# Fitting an antibody to a helix and strand of an HxlR regulator

An arginine stood out from one helix of the target, offering a positive charge at its tip and a long stem for other side chains to lean on. Around it lay a methionine, a proline and a nearby strand carrying a glutamate. The protein was an HxlR-family DNA-binding transcriptional regulator from Rosenbergiella, and the binder was an antibody Fv.

Target sequence: MDIIKSSRYHTYDRAACAVEATLELISGKGKGLILFYLANEPLRFNELEKRFYPISARTLTKQLRELEYFGLILREVSAETPPKVEYSLTMAGRSLKPLIDQLERWGNEHAITLITNARNQERR

Starting design: VH: EVQLVESGGGLVQPGGSLRLSCAASGFTDSSGGMHWVRQAPGKGLEWVAYIIPGLGYTDYADSVKGRFTISADTSKNTAYLQMNSLRAEDTAVYYCSRIKYIGGIPFPSAYWGQGTLVTVSS VL: DIQMTQSPSSLSASVGDRVTITCRASQAVRNFLAWYQQKPGKAPKLLIYAVSNLQSGVPSRFSGSGSGTDFTLTISSLQPEDFATYYCQSSLKYVTFGQGTKVEIK

A model of the two together, with the target as the first chain:
């Protein structure tokens, strides 16, 4: 059985910013992309893995377990033969779609340029 | 006083349309979500649709996708359910309910309207 | 979709009885589990949210328990006002209700 990594905040014993709580749920290598792709359709592990090249299968597995732990995705095993394992969004996970769409728009408009400019200045 | 009032129910022929309203009052937080739940005569509860107006998020039961549209007017604290292409199996009492948030995750609310009857028959 | 199966579909009980209603989900629903009471002609009333949390104003004779796929609503000492239909509900994947359990006077 895989060890499920718990959140950094086991309790909110101080006033945690709601933005920080949201980032805890979706931050991590590839989590936003997992949520983005699953918003379109349920996917098997290998289908996600192809979309996440060059992120390793080990890293993808970790991100999926964390999202499942937070209740944002489901792992379902079909009754088919052989069994089909699919990932899909929970109701809570689907409610993040508008936020993920806004992150994508802002990323296209600003973040890619900001990152590229910073990296080019480091080369110089 | 906290109150949810549904309106717009009535008798309609198959293939017809109705628009239901759910007016909310007495809530101190108008950003909450709303959903519609229906109950056919003598039957159990069936979720229909859900909206979080502040996020622009909507979701629907498979039985109504493509036929029903949920919307909201936050300035009026009112949610709407536009029901098109109505069928006999859509006959039910339609309840609206305000969504309770626990840790940012939507849970069923303690606040329910009294329901409005929609009857779809020839 | 997650199916919610309640047991029993109906029961007869006397005032003062301990009543137990079970709800089985087709897959784990974590803490996305609630219980409602509904009387004829009335809207549902929330009793329990997040498996075991008692809604404000609900008498302490109601309690919820369970985990994974198996959940229980317990009424420790049935009162005349408790004769009603009870529904479990999951909100994990979609909002899904059990088929209901009718509690009738014996």
């Amino acid at each position: 059985m895989d060890i499920i990594k718990s959140s950094r905040y086991h309790t909110y014993d101080r006033a945690a910013c709601a933005v920080e709580a949201t980032l805890e749920l979706i931050s991590g290598k590839g989590k936003g992309l997992i949520l983005f792709y699953l918003a379109n359709e349920p996917l098997r592990f290998n289908e996600l893995e192809k979309r996440f090249y060059p992120i390793s299968a080990r890293t993808l597995t970790k991100q999926l377990r964390e999202l499942e732990y937070f209740g944002l995705i489901l792992r379902e095993v079909s009754a088919e033969t052989p069994p089909k394992v699919e990932y899909s969004l929970t109701m809570a996970g689907r409610s993040l779609k508008p936020l993920i769409d806004q992150l994508e728009r802002w990323g296209n408009e600003h973040a890619i340029t900001l990152i590229t400019n910073a990296r080019n200045q480091e080369r110089r | 006083e906290v109150q949810l009032v549904e309106s717009g129910g009535g008798l309609v022929q198959p293939g017809g349309s109705l628009r239901l309203s759910c007016a909310a009052s007495g809530f101190t937080d108008s950003s909450g979500g709303m959903h519609w739940v229906r109950q056919a005569p003598g039957k159990g509860l069936e979720w229909v649709a859900y909206i979080i107006p502040g996020l622009g998020y909507t979701d629907y039961a498979d039985s109504v996708k493509g036929r029903f549209t949920i919307s909201a007017d936050t300035s009026k604290n009112t949610a709407y359910l536009q029901m098109n292409s109505l069928r006999a199996e859509d006959t039910a009492v339609y309840y609206c309910s305000r969504i309770k948030y626990i840790g940012g995750i939507p849970f069923p609310s303690a606040y329910w309207g009294q329901g409005t009857l929609v009857t779809v028959s020839s | 979709d997650i199916q919610m199966t309640q047991s029993p579909s109906s029961l007869s009980a006397s005032v003062g009885d301990r009543v137990t209603i079970t709800c089985r989900a087709s897959q784990a629903v974590r803490n996305f589990l609630a219980w409602y009471q509904q009387k004829p002609g009335k809207a549902p009333k929330l009793l329990i949210y997040a498996v075991s949390n008692l809604q404000s104003g609900v008498p302490s004779r109601f309690s919820g328990s369970g985990s994974g796929t198996d959940f229980t609503l317990t009424i420790s000492s049935l009162q005349p006002e408790d004769f009603a239909t009870y529904y479990c509900q999951s909100s994990l994947k979609y909002v899904t209700f059990g088929q209901g359990t009718k509690v009738e006077i014996k």

Residues are numbered sequentially along each chain, without an antibody numbering scheme. All structures and outcomes here were computed, and none was checked by experiment.

In the starting model, that arginine, the target's Arg94, formed a salt bridge with heavy-chain Asp59 and was flanked by heavy-chain Tyr57 and light-chain Tyr94. The heavy chain's CDR-H2 loop followed the helix out to the target's Leu99. The light chain reached across to the strand, while light-chain Arg30 hydrogen bonded to the backbone of the target's Glu68 and Tyr69. Each candidate was built on the best design so far, called the working design, and compared with it.

## The helix from Met91 to Pro98

The first candidate put aspartate in place of heavy-chain Tyr57 and proline in place of light-chain Leu92. Binding after these mutations was predicted to be weaker. The tyrosine had lain across the target's Arg94, Ser95 and Pro98, while the leucine touched Leu74 and Thr90 and shared a backbone hydrogen bond with Met91. The candidate had no reliable modelled pose. Aspartate lacks a broad ring and proline constrains the backbone, so either could have been responsible.

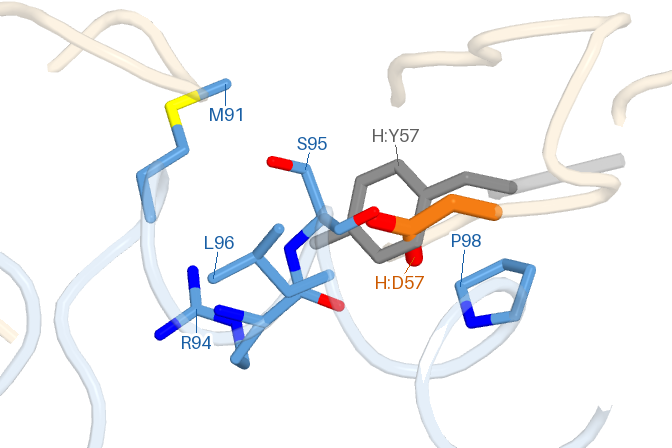
Aspartate (orange) in place of heavy-chain Tyr57 (gray), overlaid on the earlier pose near the target's Arg94, Ser95 and Pro98 (blue). In every panel, a dashed line is a polar contact in that particular model; the description keeps to bonds found in a majority of the models.

The binder bearing lysine in place of light-chain Val95 was predicted to engage the target less tightly than the working design. The valine, in CDR-L3, had rested against the target's Met91, and with lysine the complex could not be placed with confidence. A long, charged side chain was probably a poor neighbor for a greasy methionine.

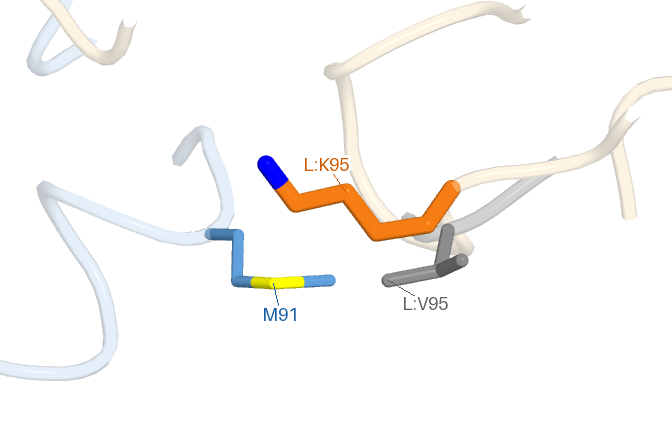
Lysine in place of light-chain Val95, with the target's Met91.

With leucine in place of heavy-chain Ile52 and aspartate in place of heavy-chain Tyr57, predicted binding strength seemed lower than for the working design. The isoleucine had only grazed the target's Ser95, and no dependable pose emerged after the change. Loss of the tyrosine's broad contact with the helix was the likelier cause, though the pairing left that unproven.

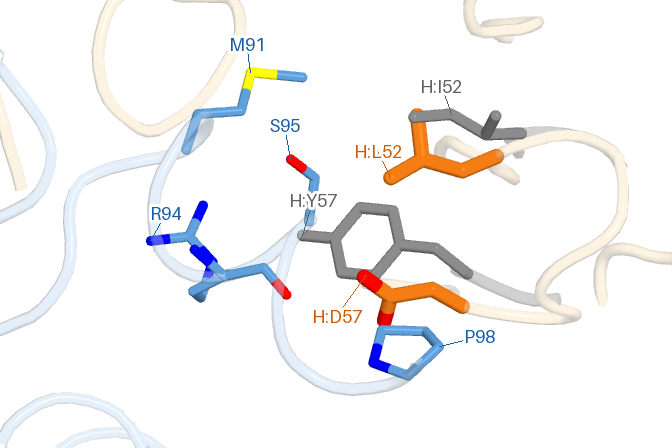
Leucine in place of heavy-chain Ile52 and aspartate in place of heavy-chain Tyr57, overlaid on the earlier pose near the target's Arg94, Ser95 and Pro98.

The binder with phenylalanine in place of heavy-chain Tyr57 and tyrosine in place of heavy-chain Ile105 was expected to bind less avidly than the working design. Phenylalanine kept the ring that had covered the target's Arg94, Ser95 and Pro98, dropping only its hydroxyl, and Ile105 in CDR-H3 had made no lasting target contact. Even so, the pose became uncertain. The contacts could not say whether the missing hydroxyl or the bulkier loop mattered more.

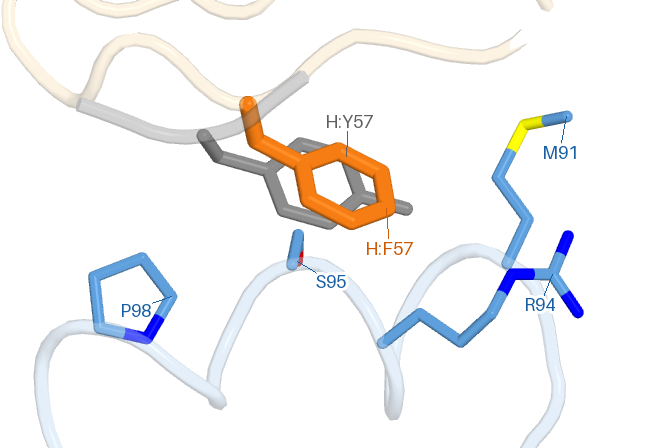
Phenylalanine in place of heavy-chain Tyr57, with the target's Arg94, Ser95 and Pro98.

Binding after phenylalanine was put in place of heavy-chain Asp59 was computed to be weaker. The aspartate had been the salt-bridge partner of the target's Arg94, and without it the model found no convincing arrangement. An aromatic ring can stack on arginine but cannot balance its charge, which suggested that the acid was what this spot needed. The starting sequence remained the working design.

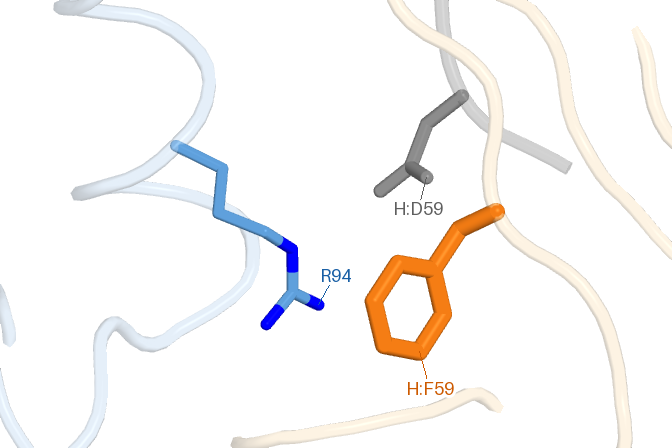
Phenylalanine in place of heavy-chain Asp59, with the target's Arg94.

## CDR-H3 and the contacts around CDR-L3

The binder bearing phenylalanine in place of heavy-chain Ser109 was predicted to engage the target more tightly than the working design. Neither residue at this CDR-H3 position made steady contact with the target, so direct contacts did not explain the gain. The larger ring may have supported the loop from within the antibody. This candidate became the working design.

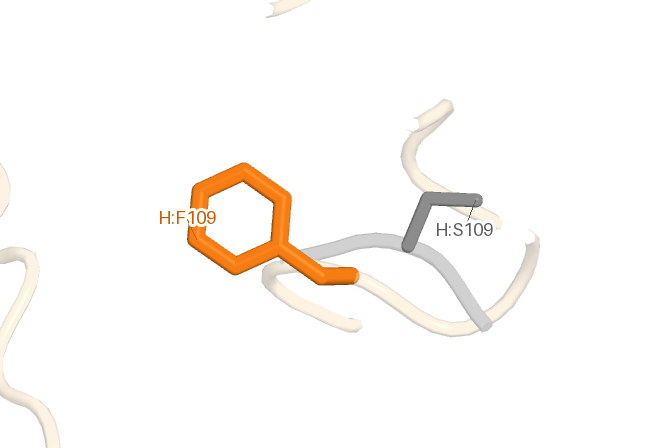
Phenylalanine in place of heavy-chain Ser109, with no target residue close enough to draw.

With tryptophan in place of heavy-chain Leu55 and tyrosine in place of light-chain Lys93, modelled binding strength seemed lower than for the working design. The tryptophan kept the leucine's contact with the target's Leu99, reached Pro98 and hydrogen bonded to the backbone of Ser95. The tyrosine, however, gave up the lysine's salt bridge to the target's Glu76, its contact with Leu74 and its backbone hydrogen bond with Met91, retaining only the backbone bond to Arg94. Those losses plausibly outweighed the tryptophan's gains, although neither mutation was tried alone.

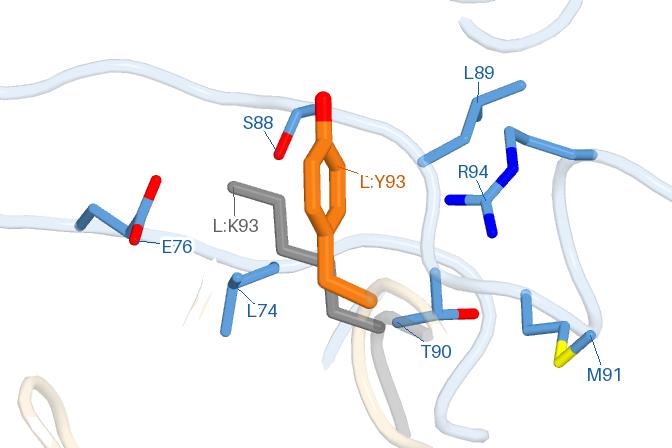
Tyrosine in place of light-chain Lys93, with the target's Leu74, Glu76, Met91 and Arg94.

The binder with glycine in place of light-chain Ser91 was expected to bind far less avidly than the working design. The serine had merely brushed the target's Met91, yet the candidate had no trustworthy pose. So light a contact hardly accounted for the drop. The serine may have helped shape CDR-L3, whose next residues made backbone hydrogen bonds to the target, and glycine could have loosened that stretch.

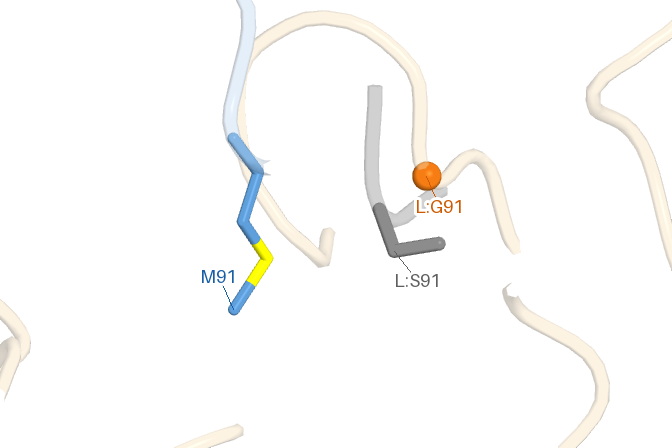
Glycine in place of light-chain Ser91, with the target's Met91.

Binding after glutamate was put in place of heavy-chain Ile102 was predicted to be about the same. This CDR-H3 position had no persistent target contact before or after, which probably explained why trading a hydrophobic side chain for an acid mattered so little. The mutation was not kept.

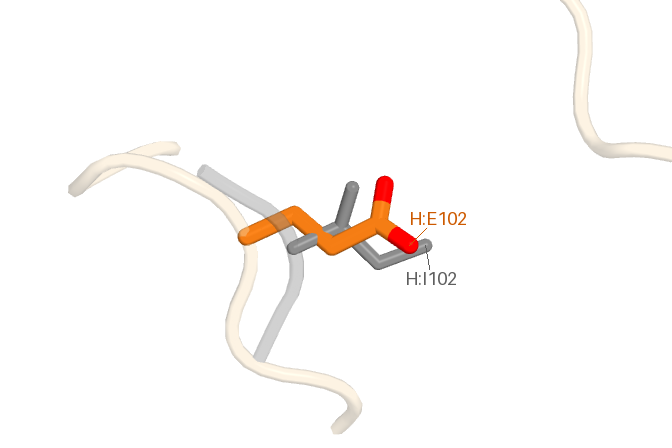
Glutamate in place of heavy-chain Ile102, with no target residue within drawing range.

The binder bearing alanine in place of heavy-chain Ile52 and phenylalanine in place of light-chain Leu92 was predicted to engage the target much less tightly than the working design. The isoleucine had sat at the edge of the target's Ser95, and the leucine beside Thr90 and Leu74, with its backbone bonded to Met91. No credible pose remained. Alanine might have left a gap in CDR-H2, or the rigid ring might have crowded CDR-L3 away from the target.

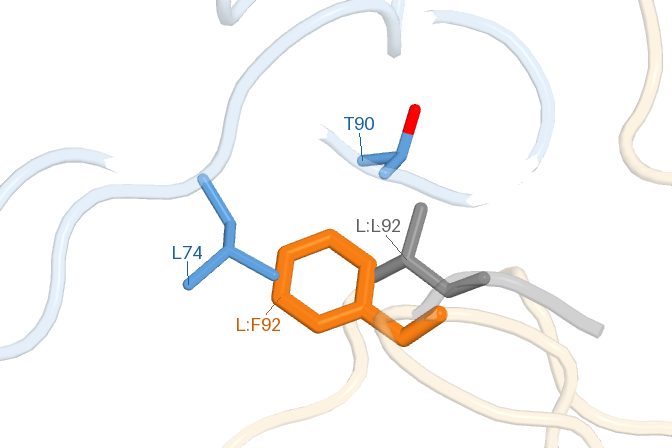
Phenylalanine in place of light-chain Leu92, with the target's Leu74 and Thr90.

With lysine in place of light-chain Gln27 and leucine in place of light-chain Ser91, computed binding strength seemed far lower than for the working design. The glutamine, in CDR-L1, had touched and hydrogen bonded to the target's Glu76, and the serine had skimmed Met91. Lysine looked a natural partner for glutamate, but the complex could not be modelled reliably. Since glycine alone at light-chain position 91 had also scored poorly, losing the serine was a reasonable suspect, without clearing the lysine.

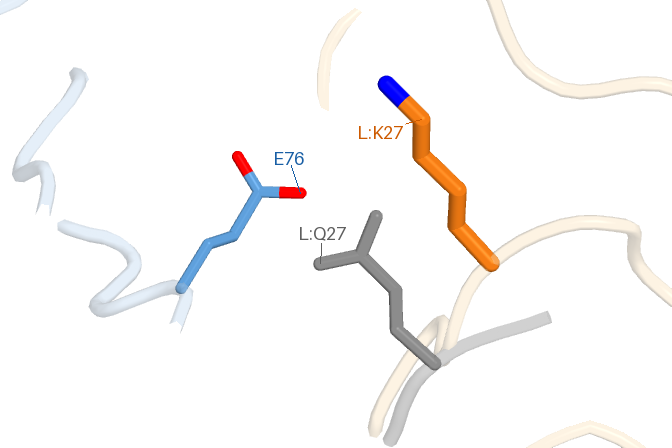
Lysine in place of light-chain Gln27, with the target's Glu76.

The binder with proline in place of heavy-chain Gly103 and alanine in place of heavy-chain Ile105 was expected to bind more avidly than the working design. Neither CDR-H3 position held a steady target contact in either version. Elsewhere, light-chain Lys93 gained packing against the target's Glu76, while heavy-chain Tyr50 and light-chain Val95 lost their contacts with Met91. Proline may have stiffened the loop and subtly shifted the fit, but neither mutation could be credited separately. Both joined heavy-chain Phe109 in the working design.

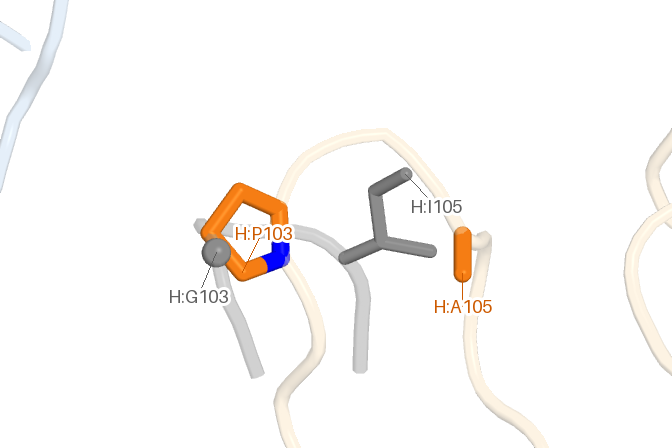
Proline in place of heavy-chain Gly103 and alanine in place of heavy-chain Ile105, with no target residue near enough to show.

## The helix face and Glu76

Binding after tryptophan was put in place of heavy-chain Tyr57 was predicted to be weaker. The larger ring kept the tyrosine's contacts with the target's Arg94, Ser95 and Pro98 and added Lys97, while light-chain Val95 returned to Met91. The contacts alone therefore did not explain the decline. Tyrosine's size and shape may simply have matched this face better.

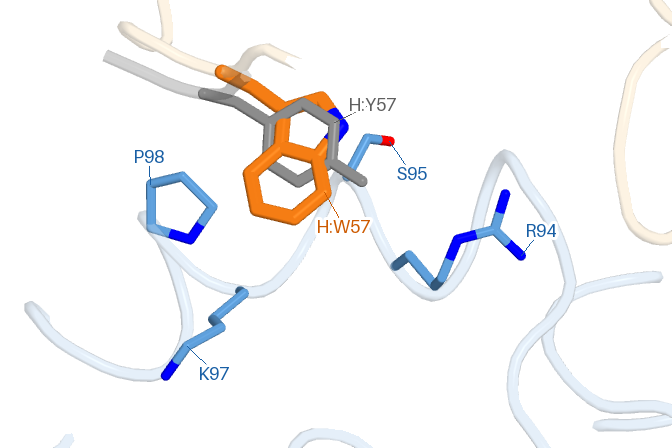
Tryptophan in place of heavy-chain Tyr57, with the target's Arg94, Ser95, Lys97 and Pro98.

The binder bearing asparagine in place of light-chain Gln27 was predicted to engage the target about as tightly as the working design. The shorter amide still touched the target's Glu76 but no longer hydrogen bonded to it. That bond apparently contributed little, perhaps because light-chain Lys93 already paired with the glutamate. Glutamine stayed.

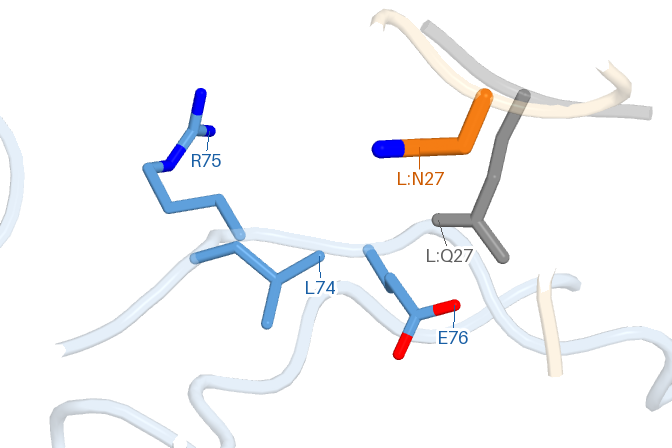
Asparagine in place of light-chain Gln27, with the target's Leu74, Arg75 and Glu76.

With arginine in place of heavy-chain Tyr57, predicted binding strength seemed far lower than for the working design. The ring's contacts with the target's Arg94, Ser95 and Pro98 gave way to an unresolved pose. Arginine would have brought positive charge close to Arg94 and Lys97, so repulsion may have compounded the loss of aromatic packing.

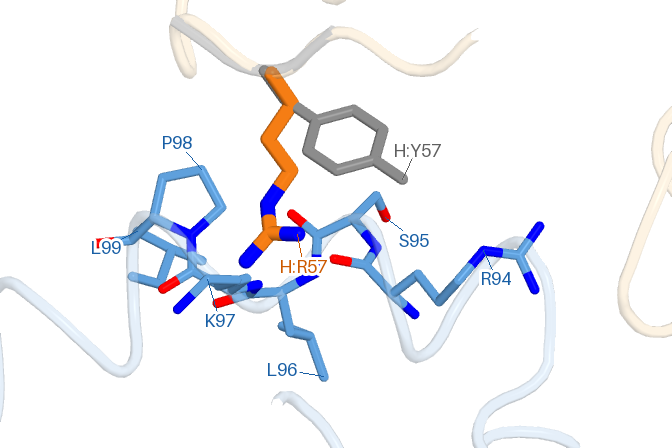
Arginine in place of heavy-chain Tyr57, overlaid on the earlier pose near the target's Arg94, Ser95, Lys97 and Pro98.

The binder with tyrosine in place of heavy-chain Phe107 was expected to bind about as avidly as the working design. In that design, the CDR-H3 phenylalanine lay against the target's Met91 and Ala92, whereas tyrosine touched only Met91. A ring on the methionine seemed sufficient, with the hydroxyl bringing no evident benefit. Phenylalanine was retained.

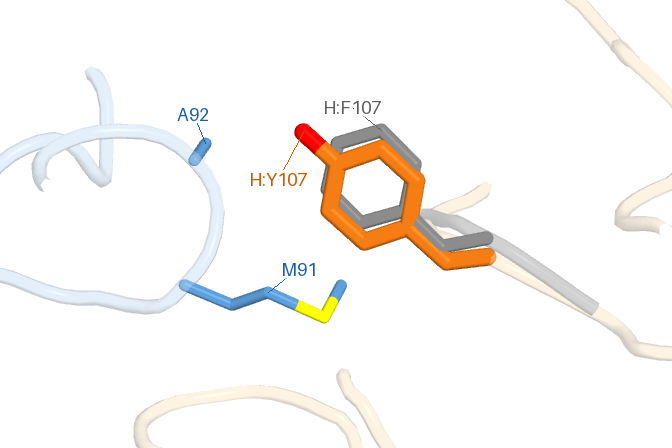
Tyrosine in place of heavy-chain Phe107, with the target's Met91 and Ala92.

## The whole interface

The best design overall carried proline in place of heavy-chain Gly103, alanine in place of heavy-chain Ile105 and phenylalanine in place of heavy-chain Ser109. It was predicted to bind far better than the starting design, with moderate confidence in the modelled interface.

Final design: VH: EVQLVESGGGLVQPGGSLRLSCAASGFTDSSGGMHWVRQAPGKGLEWVAYIIPGLGYTDYADSVKGRFTISADTSKNTAYLQMNSLRAEDTAVYYCSRIKYIPGAPFPFAYWGQGTLVTVSS VL: DIQMTQSPSSLSASVGDRVTITCRASQAVRNFLAWYQQKPGKAPKLLIYAVSNLQSGVPSRFSGSGSGTDFTLTISSLQPEDFATYYCQSSLKYVTFGQGTKVEIK

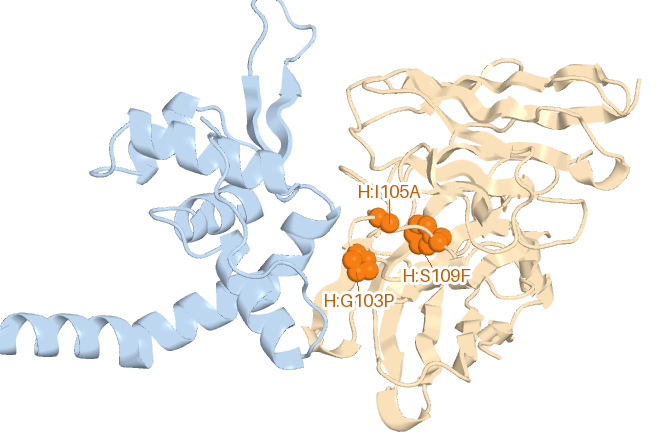
The final complex, with the target in pale blue, the binder in pale orange and the side chains that differ from the start as orange spheres.

On the target's helix, the predictions favored an acid at heavy-chain position 59 to meet Arg94, and tyrosine at heavy-chain position 57 to cover Arg94, Ser95 and Pro98. Either phenylalanine or tyrosine served at heavy-chain position 107 against Met91. Heavy-chain Leu55, light-chain Tyr94 and light-chain Arg30 completed the modelled footprint, though none was tested alone.

Toward the strand, the predictions favored leaving CDR-L3 intact, with light-chain Ser91 small and polar, Leu92 and Lys93 bonding through their backbones, and the lysine's charge facing the target's Glu76. Either amide suited light-chain position 27. The things to avoid were a charge or a larger ring at heavy-chain position 57, loss of the acid facing Arg94, lysine at light-chain position 95 and glycine at light-chain position 91. The predicted gains came from preserving the side chains that met the target and adjusting CDR-H3 at positions that made no steady contact with it.